The target is a winged helix-turn-helix domain-containing protein from Actinomycetes. The site combines a helical surface bearing leucine, tyrosine and charged side chains with neighbouring loops, including an acidic stretch near the N-terminus.

Target sequence: MLPENDDDDVGPHPDIRPGAPTPLYEQVADLIEARVRAGELKVESRLPAERDLRDYYGVAYVTIRRAMEILRERGTVQTVHGRGTFVVRMPRSK

The binder is a 126-residue nanobody, starting from this sequence: QVQLQESGGGLVQAGGSLRLSCAASERNVFVASYGWFRQGPGKEREFAAAIRTDDDSTYYADSVKGRFTISRDNDKNTVYLQMNSLKPDDTAVYYCAAGFRPSRRFLTRPEEYNYWGQGTQVTVSS

This is the structural model for those sequences.
């Protein structure tokens, strides 16, 4: 049992802004692309599973699924059935 | 999807030291916390130490505080547990774990960790 622990960790990752006009799924997609542009995620590397991304960003699973759809539509990632989702292109600067 | 492999366990006399290593199979910038847990004979798996990846801050169970040090090497994707002043009660299988949940607190419960290593045995003889 965690002493003095408080359960106020139910909110999203600090870089997620729920009150902003940008939808959450777009915010997640933008944050992932920012990490690719920064060199933290390399082209050809594999993203974590969607449930791990859900835990990391602290958002609903459907939000992660929509974010992955956006990244696929942008051409930043490609999903290979049975193998995962991979970064396949350097995203353009905003 | 993160594969973790512990090493460095073994037999040591009381008062001795061991350094455990936990190698991650690939760099994963989404891991928020690494932890060490241990399970002694006939006991439940219990928390020993955690390190946050955002600022490398650390947290320890009272039973190991001052004797154990968790650390990491970003370049090698490796987490360490330096264990000093070992006691027979430290005898356990030690598990490395990786958790993805970012938190303002340290993650000390096993269910908060997503991926686990196979464990390495540490035996402290009197």
């Amino acid at each position: 049992m965690l002493p003095e622990n408080d359960d106020d960790d139910v909110g999203p990752h600090p870089d997620i802004r729920p009150g902003a006009p940008t939808p959450l799924y777009e915010q997640v997609a933008d944050l992932i692309e920012a990490r690719v542009r920064a060199g933290e995620l390399k082209v050809e590397s594999r993203l974590p599973a969607e449930r791990d991304l859900r835990d990391y960003y602290g958002v609903a699973y459907v939000t992660i699924r929509r974010a992955m759809e956006i990244l696929r539509e942008r051409g930043t990632v490609q999903t290979v059935h049975g193998r995962g989702t991979f970064v396949v292109r350097m995203p353009r600067s905003k | 999807q993160v594969q973790l492999q512990e090493s460095g366990g073994g037999l040591v006399q009381a008062g001795g030291s061991l350094r455990l290593s936990c190698a991650a199979s690939e760099r994963n910038v989404f891991v928020a916390s690494y932890g060490w847990f241990r399970q002694g004979p006939g006991k439940e798996r219990e928390f020993a130490a955690a390190i946050r990846t955002d600022d490398d801050s650390t947290y320890y169970a009272d039973s190991v505080k001052g004797r154990f040090t968790i650390s990491r090497d970003n370049d090698k994707n490796t987490v360490y547990l330096q264990m000093n002043s070992l006691k027979p009660d430290d005898t356990a299988v030690y598990y490395c774990a990786a958790g993805f949940r970012p938190s303002r607190r340290f993650l000390t419960r096993p269910e908060e960790y997503n991926y686990w290593g196979q464990g390495t045995q540490v035996t402290v003889s009197s």

All structures and outcomes described here are model predictions, and none has been checked by experiment. Numbering runs sequentially along each chain and follows no antibody scheme.

At the start, CDR1 residues V29 and F30 lie against the target, F30 among its L41, P48, L53, Y56 and Y57. CDR3 reaches target P48, D52, D55 and Y56, as well as D9 in the acidic stretch.

Scoring of G99->I against the target predicts a place below the starting design. G99, in CDR3, has no steady contact with the target, and the mutant cannot be placed on the site with confidence. The loop may need glycine's small size or backbone freedom here, though the contacts cannot confirm this. G99 stays.

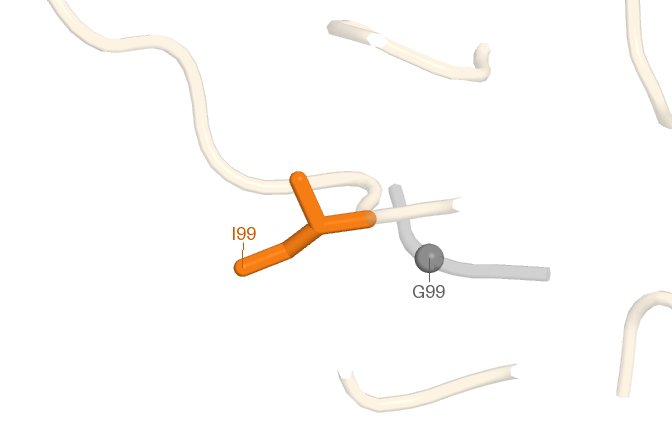
G99->I, with the old side chain gray and the new one orange; target residues, blue in close-ups, are too distant to appear here. These views use one predicted model apiece and draw its polar contacts as dashes; some don't hold up in repeat predictions, and the text doesn't count them.

Once F30->I is made in CDR1, the binder is expected to grip the target more loosely than the starting design does. Isoleucine still touches target P48 and Y56 but no longer reaches L41, L53 or Y57. Binder V29 and F100 also lose their packing against target R35 and P48 respectively, while binder P102 picks up target P14. A smaller, branched side chain probably cannot span this hydrophobic patch as a ring does, and F30 is retained.

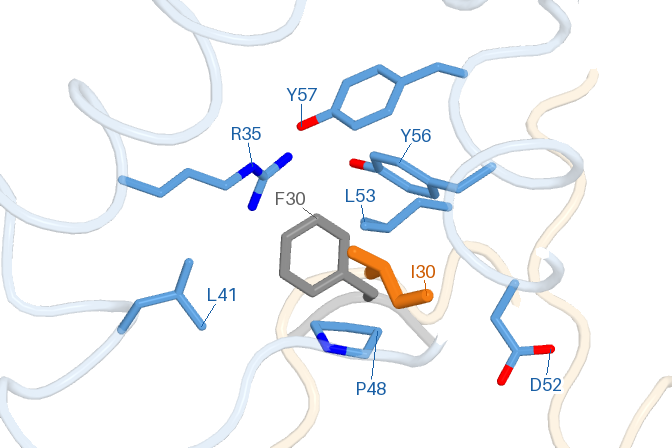
F30->I among target R35, L41, P48, D52, L53, Y56 and Y57.

The predicted annotation for Y115->L is affinity-reducing. The CDR3 tyrosine rests against target D52 and hydrogen-bonds to it, whereas leucine, with no hydroxyl to offer a carboxylate, finds no lasting partner. A new salt bridge from binder R105 to target D6 apparently does not make up the loss, so the mutation is dropped.

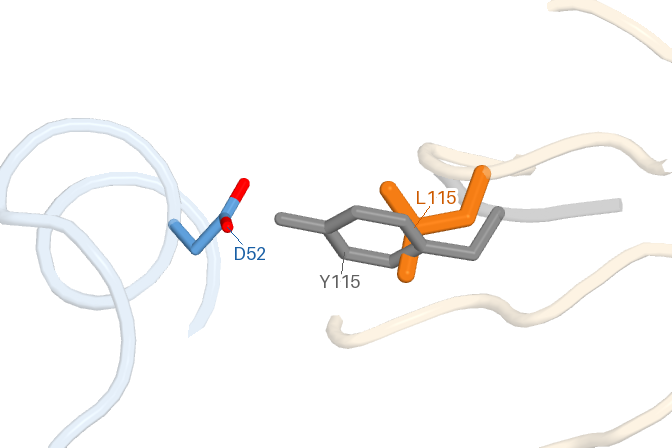
Y115->L beside target D52.

Computed scoring places R109->Y about level with the starting design. Neither side chain at this CDR3 position engages the target steadily. Elsewhere, binder Y59 and F106 gain contact with target N5, while binder R105 loses its salt bridge to target D9. These changes may offset each other, and the starting design remains the best so far.

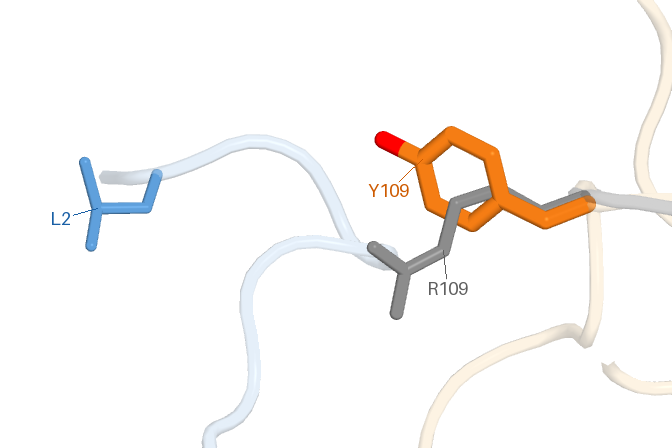
R109->Y with target L2.

With R27->H and S103->N made together, the binder is predicted to hold the target more tightly than the best design so far. Position 27, in CDR1, has no steady contact before or after. In CDR3, serine's hydrogen bond to target D9 gives way to one from asparagine to the backbone of target G11. The pose shifts, bringing binder R101 against target D55 and breaking the salt bridges from binder E26 and R105 to target R46 and D9. This mutant cannot assign the gain to either mutation, and both are carried forward.

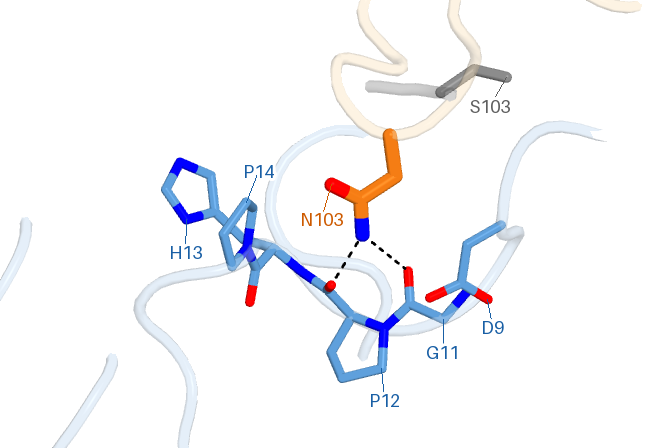
S103->N near target D9, G11, P12, H13 and P14.

V29->P is annotated as affinity-enhancing in the model. This CDR1 residue keeps its backbone hydrogen bond to target R35 but gives up valine's packing against R35 and L41, so the contacts do not explain the gain. One possibility is that proline, which restricts the backbone, steadies the loop in a shape suited to the site. P29 joins the design.

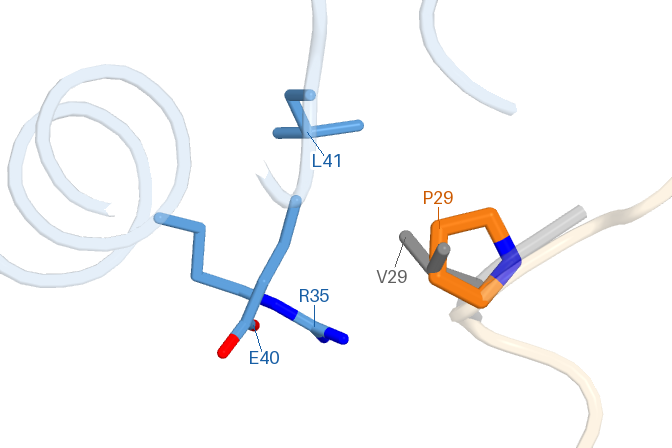
V29->P next to target R35, E40 and L41.

Scoring of P29->I together with F100->N puts predicted binding far below that of the best design so far. Beforehand, binder P29 bonds through its backbone to target R35, while F100 in CDR3 lies against target P48 and D52 and shares a backbone hydrogen bond with target Y56. The mutant has no reliable pose. Losing either the proline's constraint or the aromatic surface could matter, but the two are not separated here, and neither mutation is kept.

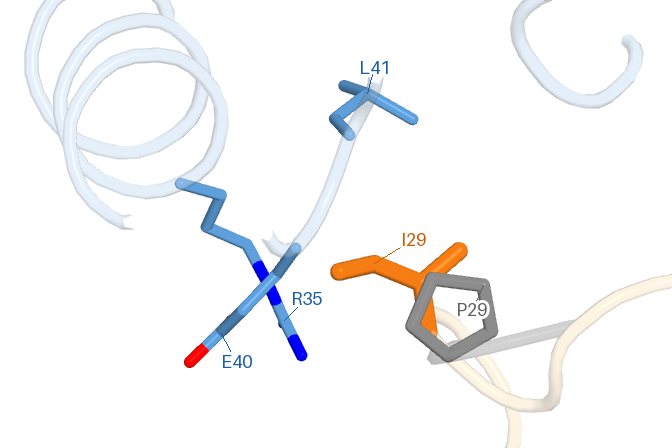
P29->I with target R35, E40 and L41.

Once F30->K is made, the modelled grip is far looser than that of the best design so far. The phenylalanine sits among target R35, L41, P48, L53, Y56 and Y57, and with lysine the binder's placement becomes uncertain. Burying a positive charge in a largely hydrophobic patch, next to an arginine, is likely to be costly. The mutant is set aside.

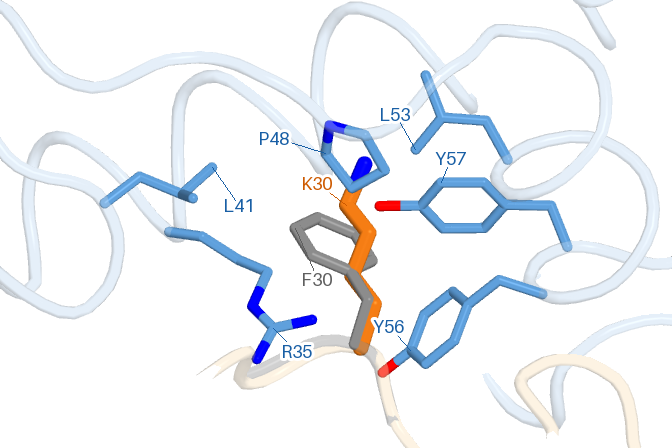
F30->K laid onto the earlier design's pose, with target R35, L41, P48, L53, Y56 and Y57.

For F30->W, the predicted annotation is affinity-enhancing. Tryptophan keeps the contacts with target L41, P48, L53, Y56 and Y57, giving up the one with R35. It gains no new partner in this model, so the benefit plausibly comes from a larger ring covering the same patch more fully. That reading also fits the setbacks with isoleucine and lysine. W30 is carried forward.

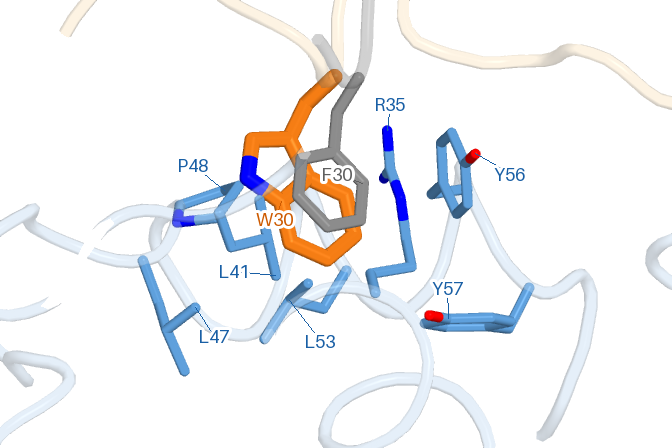
F30->W among target R35, L41, L47, P48, L53, Y56 and Y57.

R104->Q scores below the best design so far in predicted binding. The CDR3 arginine donates a hydrogen bond to the backbone of target D7, while glutamine makes no steady contact. Also lost are binder Q1's contact with target P48, binder F100's backbone bond to target Y56 and binder R101's salt bridge to target D55. A long, positive side chain may help tether the loop to the acidic stretch, and R104 stays.

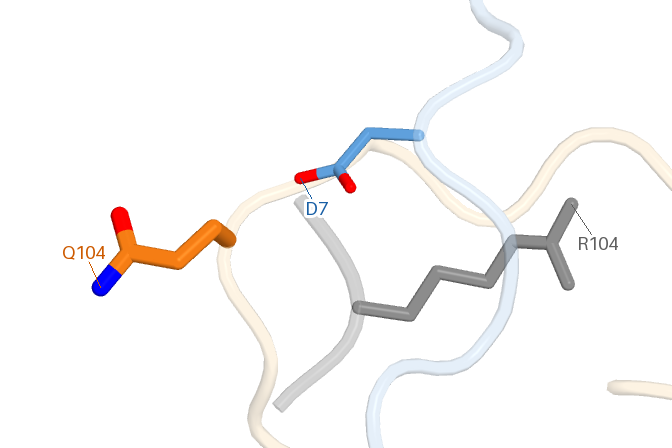
R104->Q beside target D7, with the old binder laid onto the new pose.

Once N103->F and Y115->L are both made, the binder is expected to hold on far more loosely than the best design so far. Asparagine lies against target V10 and P12 and bonds to the G11 backbone, and tyrosine bonds to target D52. Neither hydrophobic replacement keeps a steady contact. Binder R109 gains a salt bridge to target D7, but binder R101 loses its bridge to target D55 and binder Q1 leaves target P48. Y115->L is already unfavorable alone, so the share due to N103->F is unclear. Both are dropped.

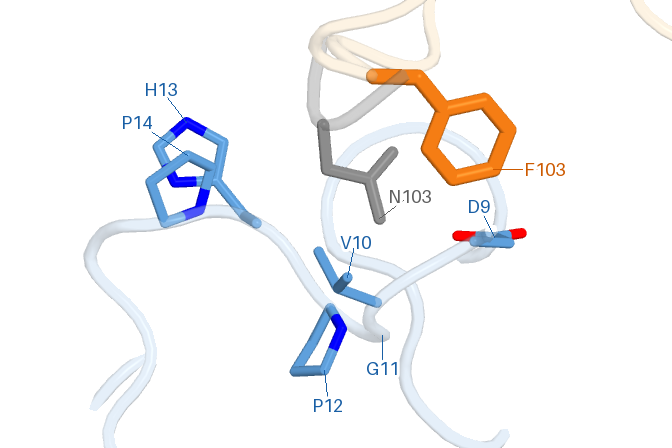
N103->F along target D9, V10, G11, P12, H13 and P14.

The computed annotation for R105->K is roughly affinity-neutral. In this design the CDR3 arginine only grazes target N5, and lysine likewise just brushes target D6, while binder R104 gains a salt bridge to target D8. A swap that preserves charge at the edge of the interface probably disturbs little. With no clear gain, R105 is retained.

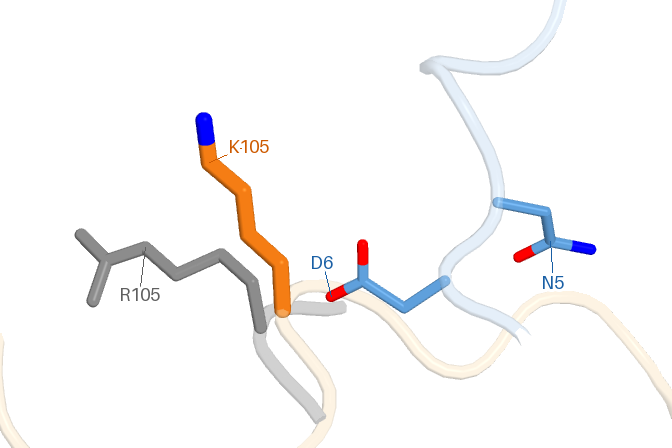
R105->K near target N5 and D6.

Scoring of the paired reversions W30->F and N103->S predicts binding far below that of the best design so far. Phenylalanine covers the same target patch as tryptophan and adds R35. Serine returns to target D9, abandoning V10, G11 and P12. Binder F100 loses its backbone bond to target Y56, and binder R101 comes away from target D55. The earlier advantage of tryptophan suggests that position 30 accounts for part of the drop, and the loosened CDR3 may add to it. Neither reversion is kept.

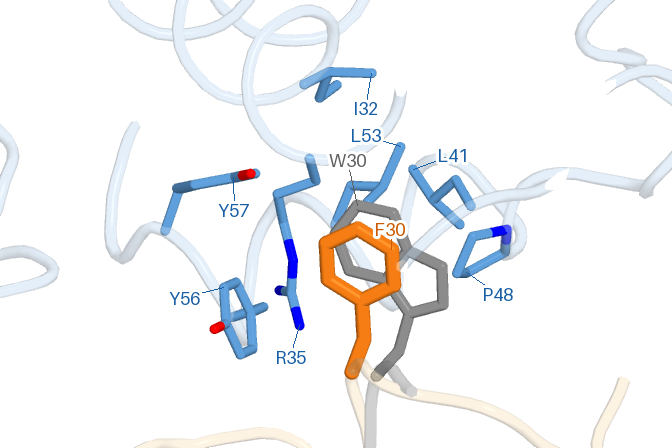
W30->F among target I32, R35, L41, P48, L53, Y56 and Y57.

With F100->W, the binder is predicted to grip far more weakly than the best design so far. Tryptophan hydrogen-bonds to target D52 and leans on D52 and Y56, but lacks phenylalanine's contact with target P48 and its backbone bond to Y56. Binder Q1 also leaves target P48, while binder P102 meets target H13. The bulkier ring seems to unseat this part of CDR3, so an enlargement that suits one aromatic position need not suit another. F100 stays.

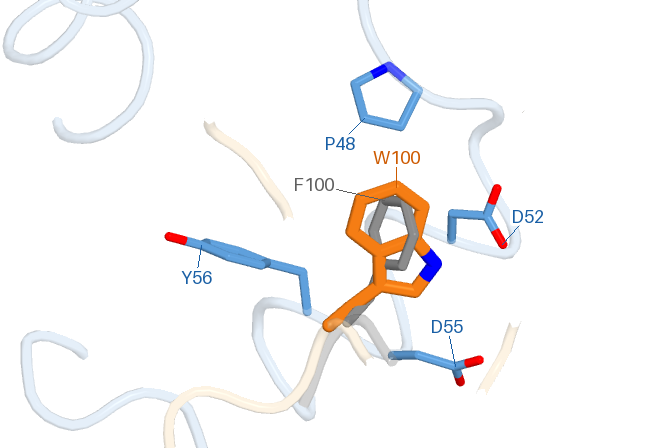
F100->W with target P48, D52, D55 and Y56.

P29->I, this time alone, is annotated as affinity-reducing in the prediction. Both residues bond through the backbone to target R35 and touch target L41. The pose shifts, however, and binder Q1 loses target P48, binder F100 its backbone bond to target Y56, and binder R101 its salt bridge to target D55. Proline's advantage over both valine and isoleucine thus appears to lie in loop shape, and P29 is kept.

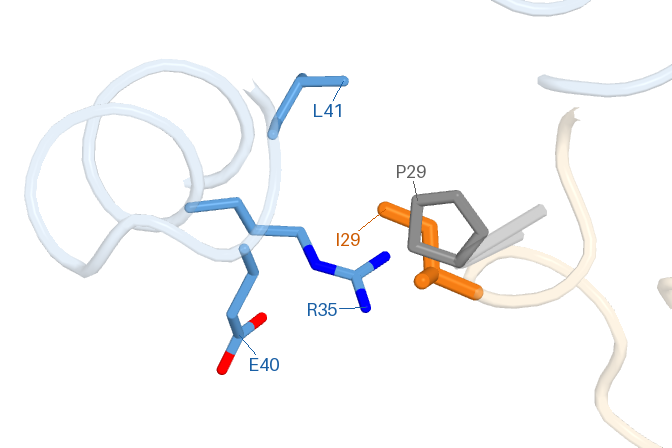
P29->I beside target R35, E40 and L41.

Computed scoring places N103->L far below the best design so far. Leucine is close to asparagine in size, but its side chain cannot hydrogen-bond to the target G11 backbone, and it only skims target D9, V10 and G11. Binder R105 settles against target N5 and D6, yet the backbone bond from binder F100 and the salt bridge from binder R101 are lost again. The comparison suggests that the amide matters more than bulk here, and leucine is not adopted.

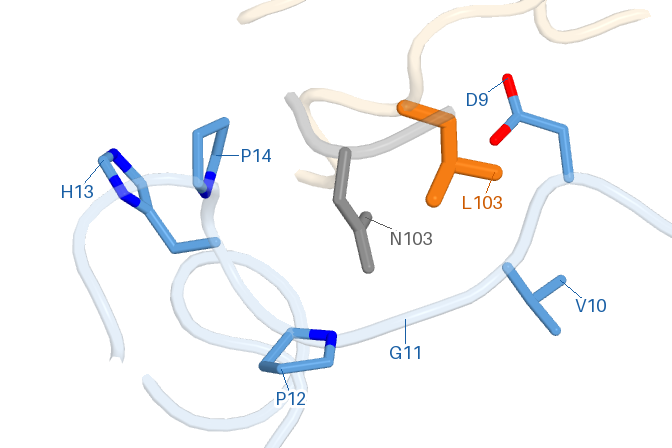
N103->L along target D9, V10, G11, P12, H13 and P14.

Once N103->Q is made, the binder is expected to grip the target more tightly than the best design so far does. Glutamine gives up asparagine's contacts with target V10, G11 and P12 and instead hydrogen-bonds to the backbone of target D55. Binder R109 also gains a salt bridge to target D7. The extra methylene may let the amide reach the helix, plausibly a firmer anchor than the N-terminal loop. Q103 is kept.

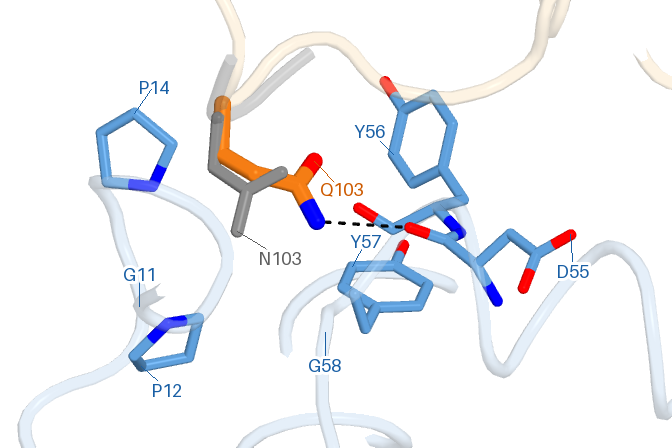
N103->Q with target G11, P12, P14, D55, Y56, Y57 and G58.

The best design overall carries R27->H, V29->P, F30->W and S103->Q. Its predicted binding is far better than that of the starting design, and its interface is modelled with confidence.

Final sequence: QVQLQESGGGLVQAGGSLRLSCAASEHNPWVASYGWFRQGPGKEREFAAAIRTDDDSTYYADSVKGRFTISRDNDKNTVYLQMNSLKPDDTAVYYCAAGFRPQRRFLTRPEEYNYWGQGTQVTVSS

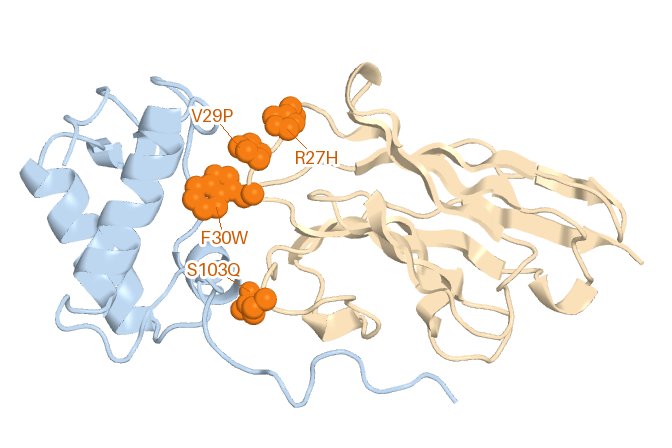
The whole final complex, with the target pale blue, the binder pale orange and the side chains that differ from the start as orange spheres.

For this target, the predictions favor a large aromatic residue at binder position 30, where tryptophan in the final model covers target L41, L47, P48, L53, Y56 and Y57. Next to it they favor proline at 29, probably for its effect on the loop. H27 makes no steady contact and is never tested alone, so its value is unknown.

In CDR3, the predictions favor glycine at 99, phenylalanine at 100 against target P48 and D52, and tyrosine at 115 to bond with target D52. Position 103 does best with an amide that can bond to the target backbone, glutamine ahead of asparagine. Arginine is favored at 104, facing the acidic stretch, while lysine at 105 and tyrosine at 109 change little, although the latter is tried before R109 forms its salt bridge to target D7.

The predictions disfavor isoleucine or lysine at binder position 30, isoleucine at 29 or 99, a larger ring at 100, and leucine in place of the hydrogen-bonding side chains at 103 and 115. They also favor preserving binder F100's backbone bond to target Y56 and binder R101's salt bridge to target D55, since these often vanish in mutants predicted to bind more weakly, even when the mutation lies elsewhere.